Designing a helical minibinder against a PaaI family thioesterase

The site on this PaaI family thioesterase from Actinomycetes posed a mixed chemical problem. Greasy side chains from a strand, a helix and a loop lay among acidic residues and backbone groups, so a binder had to cover the nonpolar surface without leaving polar atoms unpartnered. All structures and binding effects described here were predicted by computation, not measured.

Target sequence: MALLGATLEVCEPGVVHIGLQCHERVMSHIPPAVHGGTVGMIADSAMGFAGLTLADVGEQGVTAEYKINFLAPAVGDQLIARGEVFKKGAKLTVATAEVVAVQPDGAEKKVAMSTATLIPL

Starting binder sequence: QSVSGASDFEQLIMAIVLAYQLLRKVKKKNGDDSEEFKKATKKLKAIRRAIAFAMSKEGGEDIDEELYKEFFELLEEIIKEVIALAQ

A model of the two together, with the target as the first chain:
Amino acid sequence: MALLGATLEVCEPGVVHIGLQCHERVMSHIPPAVHGGTVGMIADSAMGFAGLTLADVGEQGVTAEYKINFLAPAVGDQLIARGEVFKKGAKLTVATAEVVAVQPDGAEKKVAMSTATLIPL
Amino acid sequence: QSVSGASDFEQLIMAIVLAYQLLRKVKKKNGDDSEEFKKATKKLKAIRRAIAFAMSKEGGEDIDEELYKEFFELLEEIIKEVIALAQ
Repeated sequence: MALLGATLEVCEPGVVHIGLQCHERVMSHIPPAVHGGTVGMIADSAMGFAGLTLADVGEQGVTAEYKINFLAPAVGDQLIARGEVFKKGAKLTVATAEVVAVQPDGAEKKVAMSTATLIPL
Repeated sequence: QSVSGASDFEQLIMAIVLAYQLLRKVKKKNGDDSEEFKKATKKLKAIRRAIAFAMSKEGGEDIDEELYKEFFELLEEIIKEVIALAQ
């Protein structure tokens, strides 16, 4: 994560936002779009950490499954994955993430949306 | 003491996560009215803001290893304080 220029934008109970600068090293085979696997990685991480902020001390967790819809090419200066717990249940936690690409003028384009099921280990 | 560059970002996030988990334990045990709880919460929020500012100022370049070490030391101090409250 740090080797890819990842940043922690927000980390609060149930909410984690991860930023990523759009470097050549994260580009897809069709530049200047960021690789879909990278978009998925920051979305999954943001959702996973958001879930962990609400877990019991020392509790670990894994993503049992997540779905991502790629809405547009991930083109911009920075990506931001905004992860948030949707519902913490007794056995399952559902989280969502929205990924935006920040444009040079500061506007945000939606490039992906995701949901995940998180389970405790 | 070296801080691993490959995992420093994730380790930093996990330290913040642990601090939040511990604060939740203290809240369940003692409520959120104690001065010690309020002080620890304020410290964590301040460090979190400082981390965000430092990362945004780097503009996507690797954050300085010395700055990672400083943040880890501050978070470890908070974690020790909250562990003492969570007994």

The binder, an 87-residue helical protein, made most of its contacts through its first helix. Phe9, Ile13 and Ile16 lay along the target strand running from Ala6 to Cys11, while Met14 and Val17 met the target helix around Phe49 and Leu52. From the binder's second helix, Arg48 hydrogen-bonded to the strand's backbone. Each trial was compared with the best design up to that point, called the working design.

Trial 1 changed Ala6 to Asp and Glu10 to Pro, and computed binding stayed about level. In the binder's first helix, Ala6 had grazed target Met1 and Leu3, and Glu10 had rested on Met1. Asp6 only brushed target Ala2, and Pro10 made no lasting contact, suggesting that the target's N-terminal tip contributed little. Neither mutation was kept.

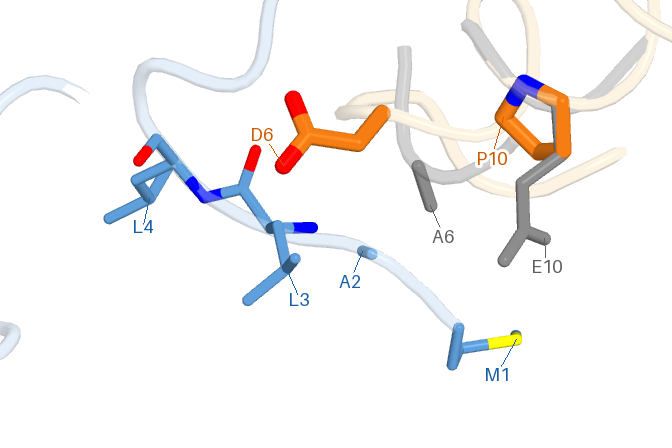
Ala6 to Asp and Glu10 to Pro near target Met1, Ala2, Leu3 and Leu4, with old side chains gray, new ones orange and target residues blue. Each close-up shows one of several predicted models, with close polar atoms joined by dashes; the text goes by what most predictions agree on, which may be fewer bonds.

Trial 2 paired Ala6 to Leu with Leu18 to Ile, and the calculation showed no real preference. Ala6 gave up its faint contacts, and position 18, further along the same helix, lost a slight touch on target Val57. Little had been at stake at either position, and the starting binder remained the working design.

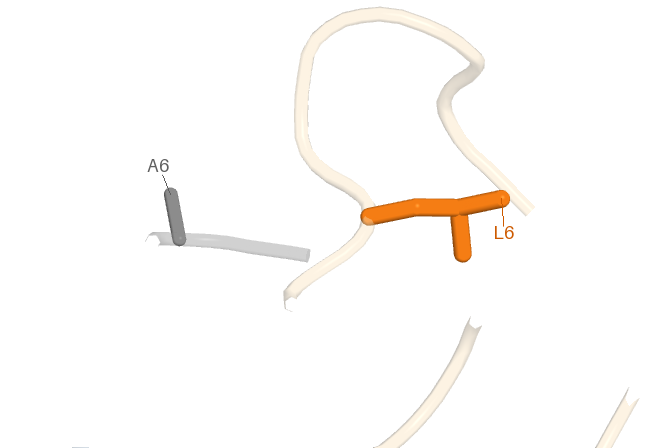
Ala6 to Leu, with the old binder laid onto the new pose and no target residue near enough to draw.

In trial 3, Tyr20 to Val was predicted to improve binding. This first-helix tyrosine had lain against target Cys11, Glu12 and Pro13 and hydrogen-bonded to the Cys11 backbone. Valine gave up that bond but stayed on Cys11 and Pro13 and reached Thr53. Binder Ile16 gained target Leu8 and binder Gln21 gained Thr53, although Phe9, Arg48 and Met55 each lost some packing on the strand. The compact side chain may have let the helix settle better between the target's strand and helix. Val20 was carried forward.

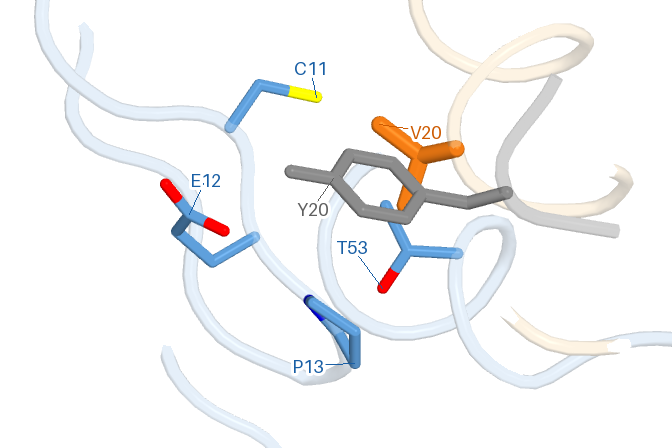
Tyr20 to Val beside target Cys11, Glu12, Pro13 and Thr53.

Trial 4 combined Ala6 to Pro with Ser56 to Arg, and computed binding went up. Position 6 had no stable target contact before or after. In the second helix, Ser56 had only skimmed target Thr7 and Gln21, whereas the longer, positively charged arginine formed a salt bridge with target Glu9 and packed against target Gln21. That charge pair was the likelier cause, though the mutations were not separated. Both entered the working design.

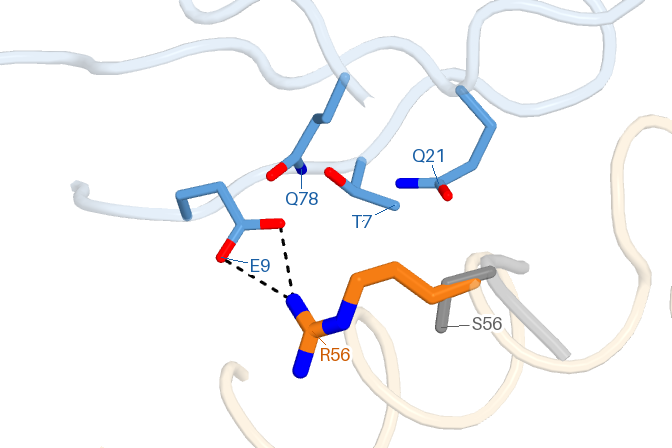
Ser56 to Arg among target Thr7, Glu9, Gln21 and Gln78.

With Ile13 to Leu and Arg48 to Phe, the trial 5 variant was less likely to bind, by the model. Leu13 met the same target residues as isoleucine, Leu8 and Phe49. Phe48 covered the strand from Leu8 to Cys11 but could not replace arginine's hydrogen bonds to the backbone of Leu8 and Glu9. Losing them plausibly hurt, although packing also shifted elsewhere and this trial could not divide the blame. The pair was dropped.

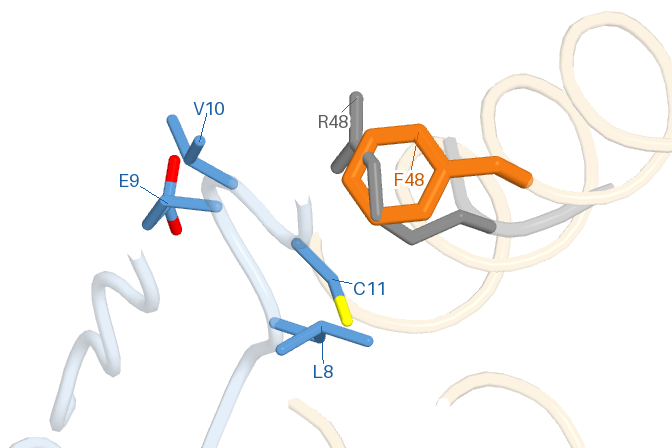
Arg48 to Phe against target Leu8, Glu9, Val10 and Cys11.

Trial 6 tried Ile13 to Leu with Leu22 to Tyr and was strongly disfavored by the calculation. Position 13 again kept its partners. Leu22, late in the first helix, had packed against Val57 in the target loop, which the tyrosine scarcely reached. Binder Arg48 also lost its backbone hydrogen bonds, and new packing by Val17 and Met55 evidently did not compensate. The working design stood.

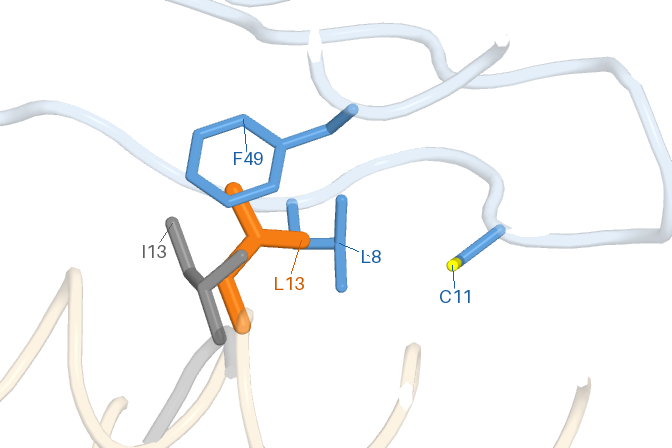
Ile13 to Leu near target Leu8, Cys11 and Phe49.

Ile16 to Thr and Glu81 to Met, in trial 7, were together favored by the calculation. The smaller threonine, branched like isoleucine, still lay on target Leu8 and Cys11. Position 81, in the third helix, had no persistent target contact in either form. Binder Phe9, Val17 and Leu18 picked up target Leu8, Phe49 and Val57 respectively, while binder Gln21 lost a hydrogen bond to the Gly58 backbone. The first helix may have seated more snugly, but neither mutation could be credited alone. Both were retained.

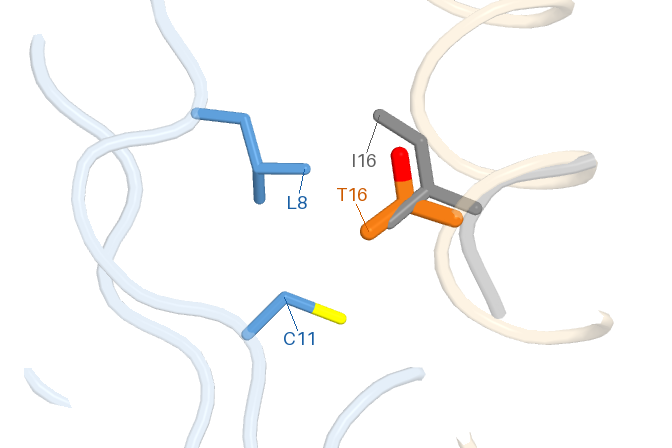
Ile16 to Thr next to target Leu8 and Cys11.

Trial 8 made Met55 to Ile and Gly60 to Glu, and computed binding fell sharply. Met55, in the second helix, had lightly touched target Ala6 and Thr7, and isoleucine packed on Gly5 and Thr7. In a binder loop, glutamate reached target His23 where glycine had made no steady contact, but it also came close to target Glu24. Repulsion between the acids, lost loop flexibility or the branched residue at 55 could each have contributed. Both were discarded.

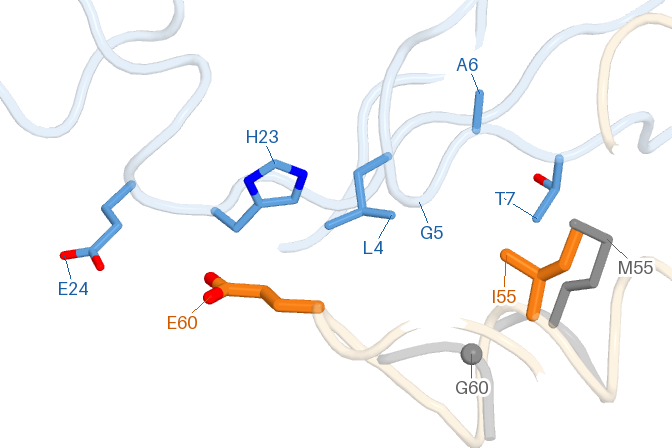
Met55 to Ile and Gly60 to Glu, with target Leu4 through Thr7, His23 and Glu24.

In trial 9, Phe9 to Met with Met55 to Glu was predicted to impair binding severely. The phenylalanine ring had spanned target Ala6, Thr7, Leu8 and Ile18, and the slimmer methionine no longer reached Ile18. Glu55 packed against target Thr7, bringing a charge to the strand without a salt bridge. Either change could have been costly, and neither was adopted.

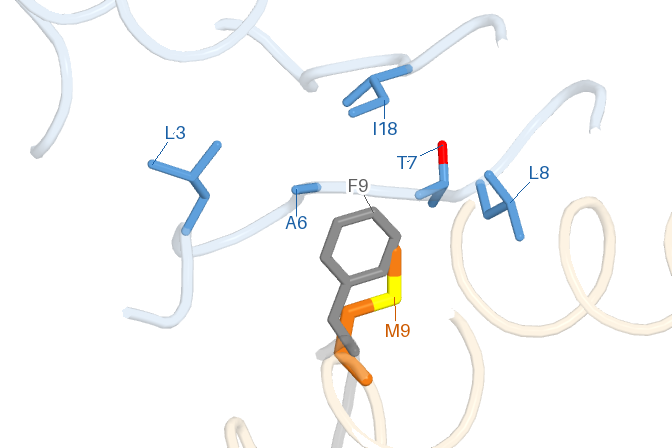
Phe9 to Met near target Leu3, Ala6, Thr7, Leu8 and Ile18.

Trial 10, Thr16 to Asn with Leu18 to Asn, left the binder far less likely to bind, by the model. Thr16 had sat on target Leu8 and Cys11, and Leu18 on Val57. The variant could not be placed reliably on the target, so its contacts were unknown. Asparagine is polar and a poor helix former, and two in the main binding helix may have undermined both packing and fold. The variant was set aside.

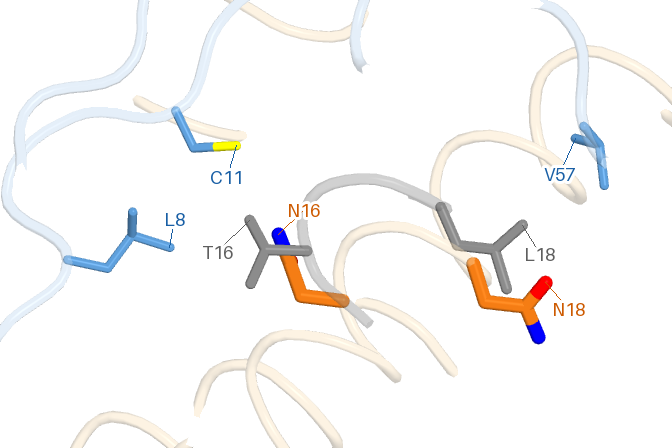
Thr16 to Asn and Leu18 to Asn, laid onto the earlier design's pose beside target Leu8, Cys11 and Val57.

Trial 11 tested Arg48 to Phe alone, and computed binding went down. As in trial 5, the ring covered target Leu8 through Cys11, and the hydrogen bonds to the Leu8 and Glu9 backbone disappeared. This stretch of strand seemed to need a hydrogen-bond donor more than extra nonpolar cover. Arg48 stayed.

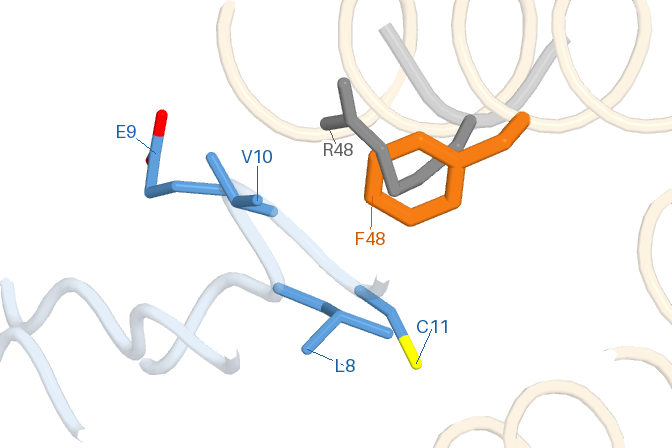
Arg48 to Phe along the target strand at Leu8, Glu9, Val10 and Cys11.

Leu22 to Tyr by itself, in trial 12, was heavily disfavored by the calculation. Tyrosine again made only glancing contact with target Val57. Binder Leu18 lost Val57 too, and Arg48 lost its hold on target Leu8. The larger ring apparently fitted poorly beside the loop and disturbed distant contacts, which could account for trial 6 without any harm from Leu13. Leu22 was kept.

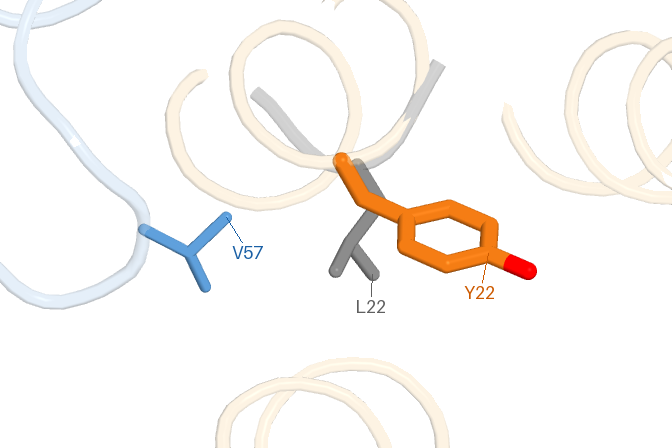
Leu22 to Tyr beside target Val57.

Trial 13 changed Arg56 to Gln, and computed binding dropped steeply. Arginine had packed on target Thr7 and Gln21 while pairing with Glu9. Glutamine offered only a neutral hydrogen bond to Glu9, and binder Arg48 lost its bond to the Leu8 backbone. Arginine's charge and reach both seemed to matter, supporting the reading of trial 4, and it remained in place.

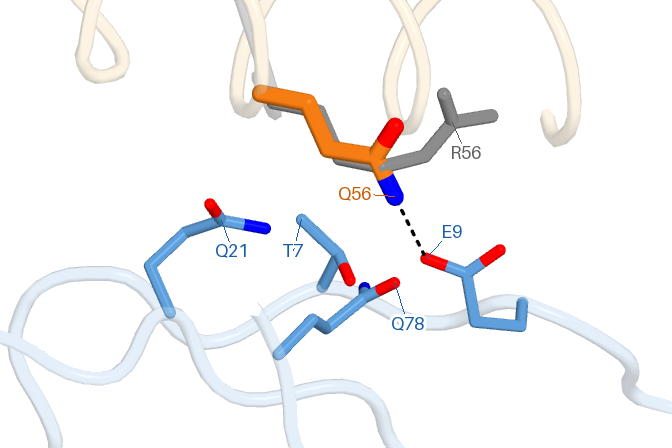
Arg56 to Gln among target Thr7, Glu9, Gln21 and Gln78.

Trial 14 joined Phe9 to Met with Ile13 to Leu and was predicted to impair binding greatly. Met9 touched only target Thr7, abandoning Ala6, Leu8 and Ile18, while Leu13 preserved the contacts with Leu8 and Phe49. Binder Arg48 again lost its Leu8 hydrogen bond. Together with trial 9, this pointed to a need for the aromatic ring, although Met9 was never tested alone. The working design was unchanged.

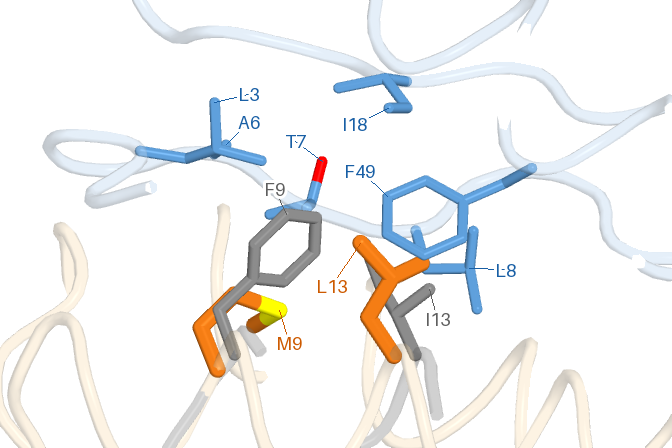
Phe9 to Met and Ile13 to Leu, with target Leu3, Ala6, Thr7, Leu8, Ile18 and Phe49.

For trial 15, Leu18 to Phe with Arg56 to His, the model made binding much less likely. Phe18 kept target Val57 and added Gly58. His56 packed on target Thr7 and hydrogen-bonded to Glu9 and Gln21, but the short, mostly neutral ring formed no salt bridge. Given trial 13, the missing charge pair was the probable cause. Neither mutation was taken up.

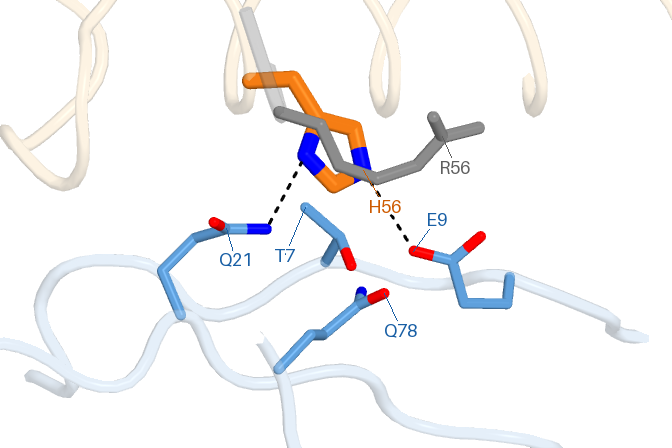
Arg56 to His facing target Thr7, Glu9, Gln21 and Gln78.

Trial 16 brought Met14 to Val and Thr16 to Val, which the calculation disfavored. Met14 had reached from the first helix to target Phe49, and the shorter valine made no lasting contact. Val16, similar in shape to threonine, kept target Leu8 and Cys11. The lost reach at 14 was the more visible defect, though binder Phe9 and Leu18 also shed some packing. Both were left out.

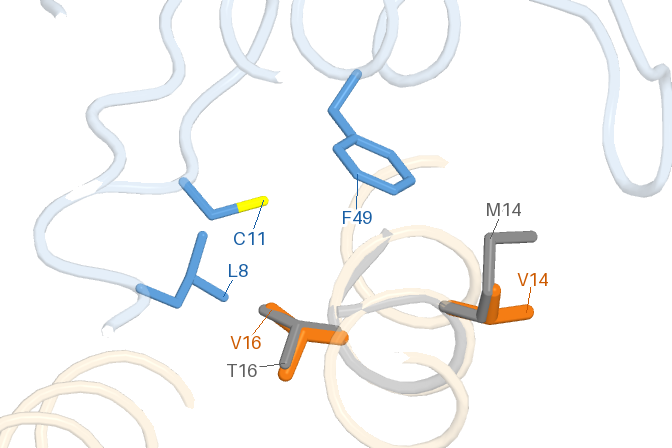
Thr16 to Val and Met14 to Val near target Leu8, Cys11 and Phe49.

In trial 17, Ala52 to Ser sent computed binding far down. This second-helix alanine had just brushed target Thr7, Leu8 and Glu9, and serine hydrogen-bonded to the Leu8 backbone. The contacts did not explain so large a decline. A hydroxyl may have been costly to bury in that tight space, or serine may have weakened the helix. Ala52 was retained.

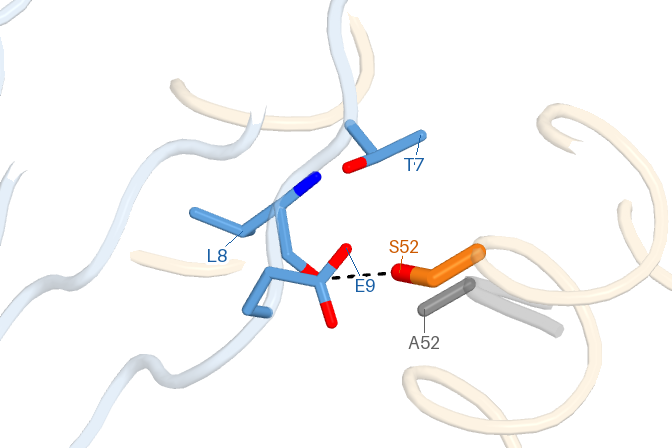
Ala52 to Ser beside target Thr7, Leu8 and Glu9.

Trial 18 changed Leu18 to Tyr, with essentially no effect on computed binding. Tyrosine lay against target Val57 as leucine had, and binder Gln21 lost its packing on Thr53. Position 18 evidently had room for a ring, which further implicated His56 in trial 15. With nothing gained, Leu18 stayed.

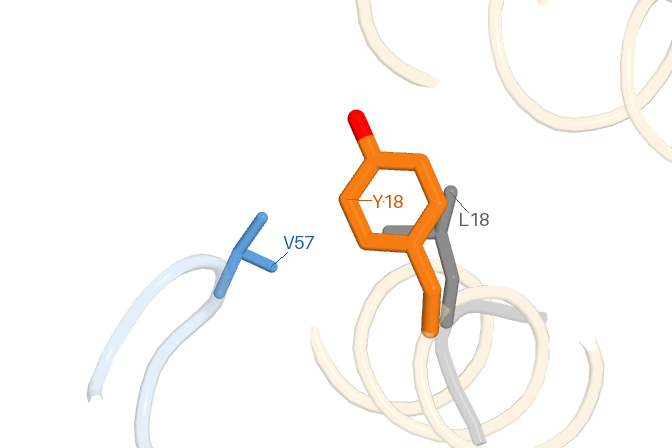
Leu18 to Tyr against target Val57.

The best design overall was the one from trial 7, carrying Ala6 to Pro, Ile16 to Thr, Tyr20 to Val, Ser56 to Arg and Glu81 to Met. It was predicted to bind far better than the starting design, with a confidently modelled interface.

Final binder sequence: QSVSGPSDFEQLIMATVLAVQLLRKVKKKNGDDSEEFKKATKKLKAIRRAIAFAMRKEGGEDIDEELYKEFFELLEEIIKMVIALAQ

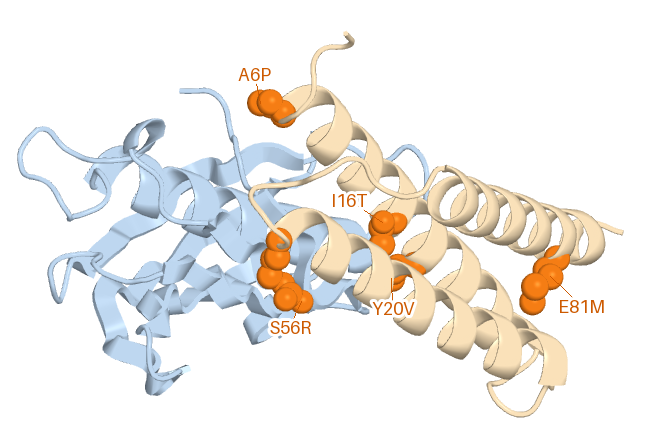
The whole final complex, with the target pale blue, the binder pale orange and the side chains that differ from the start as orange spheres.

For this target, the predictions favored a largely nonpolar first helix backed by arginines on the second. The helix face had an aromatic ring at 9 over target Leu8 and Ile18, Ile13 and Val17 against target Phe49, and Met14 long enough to reach it too. Small branched residues suited 16 and 20 beside target Cys11, and leucine suited 22 beside Val57, while 18 accepted leucine or tyrosine. Binder Gln21 and Arg24, never varied, hydrogen-bonded to the target backbone between Leu52 and Ala55. On the second helix, the calculation favored Arg48 as a donor to the strand backbone, Ala52 as a small nonpolar neighbor and Arg56 as the charged partner of target Glu9.

The predictions argued against tyrosine at 20 or 22, serine at 52, and giving up either of those two arginines, even for wider packing or neutral hydrogen bonds. On the weaker evidence of paired mutations, they also argued against methionine at 9, a short residue at 14, asparagines at 16 and 18, and an acid near target Glu24.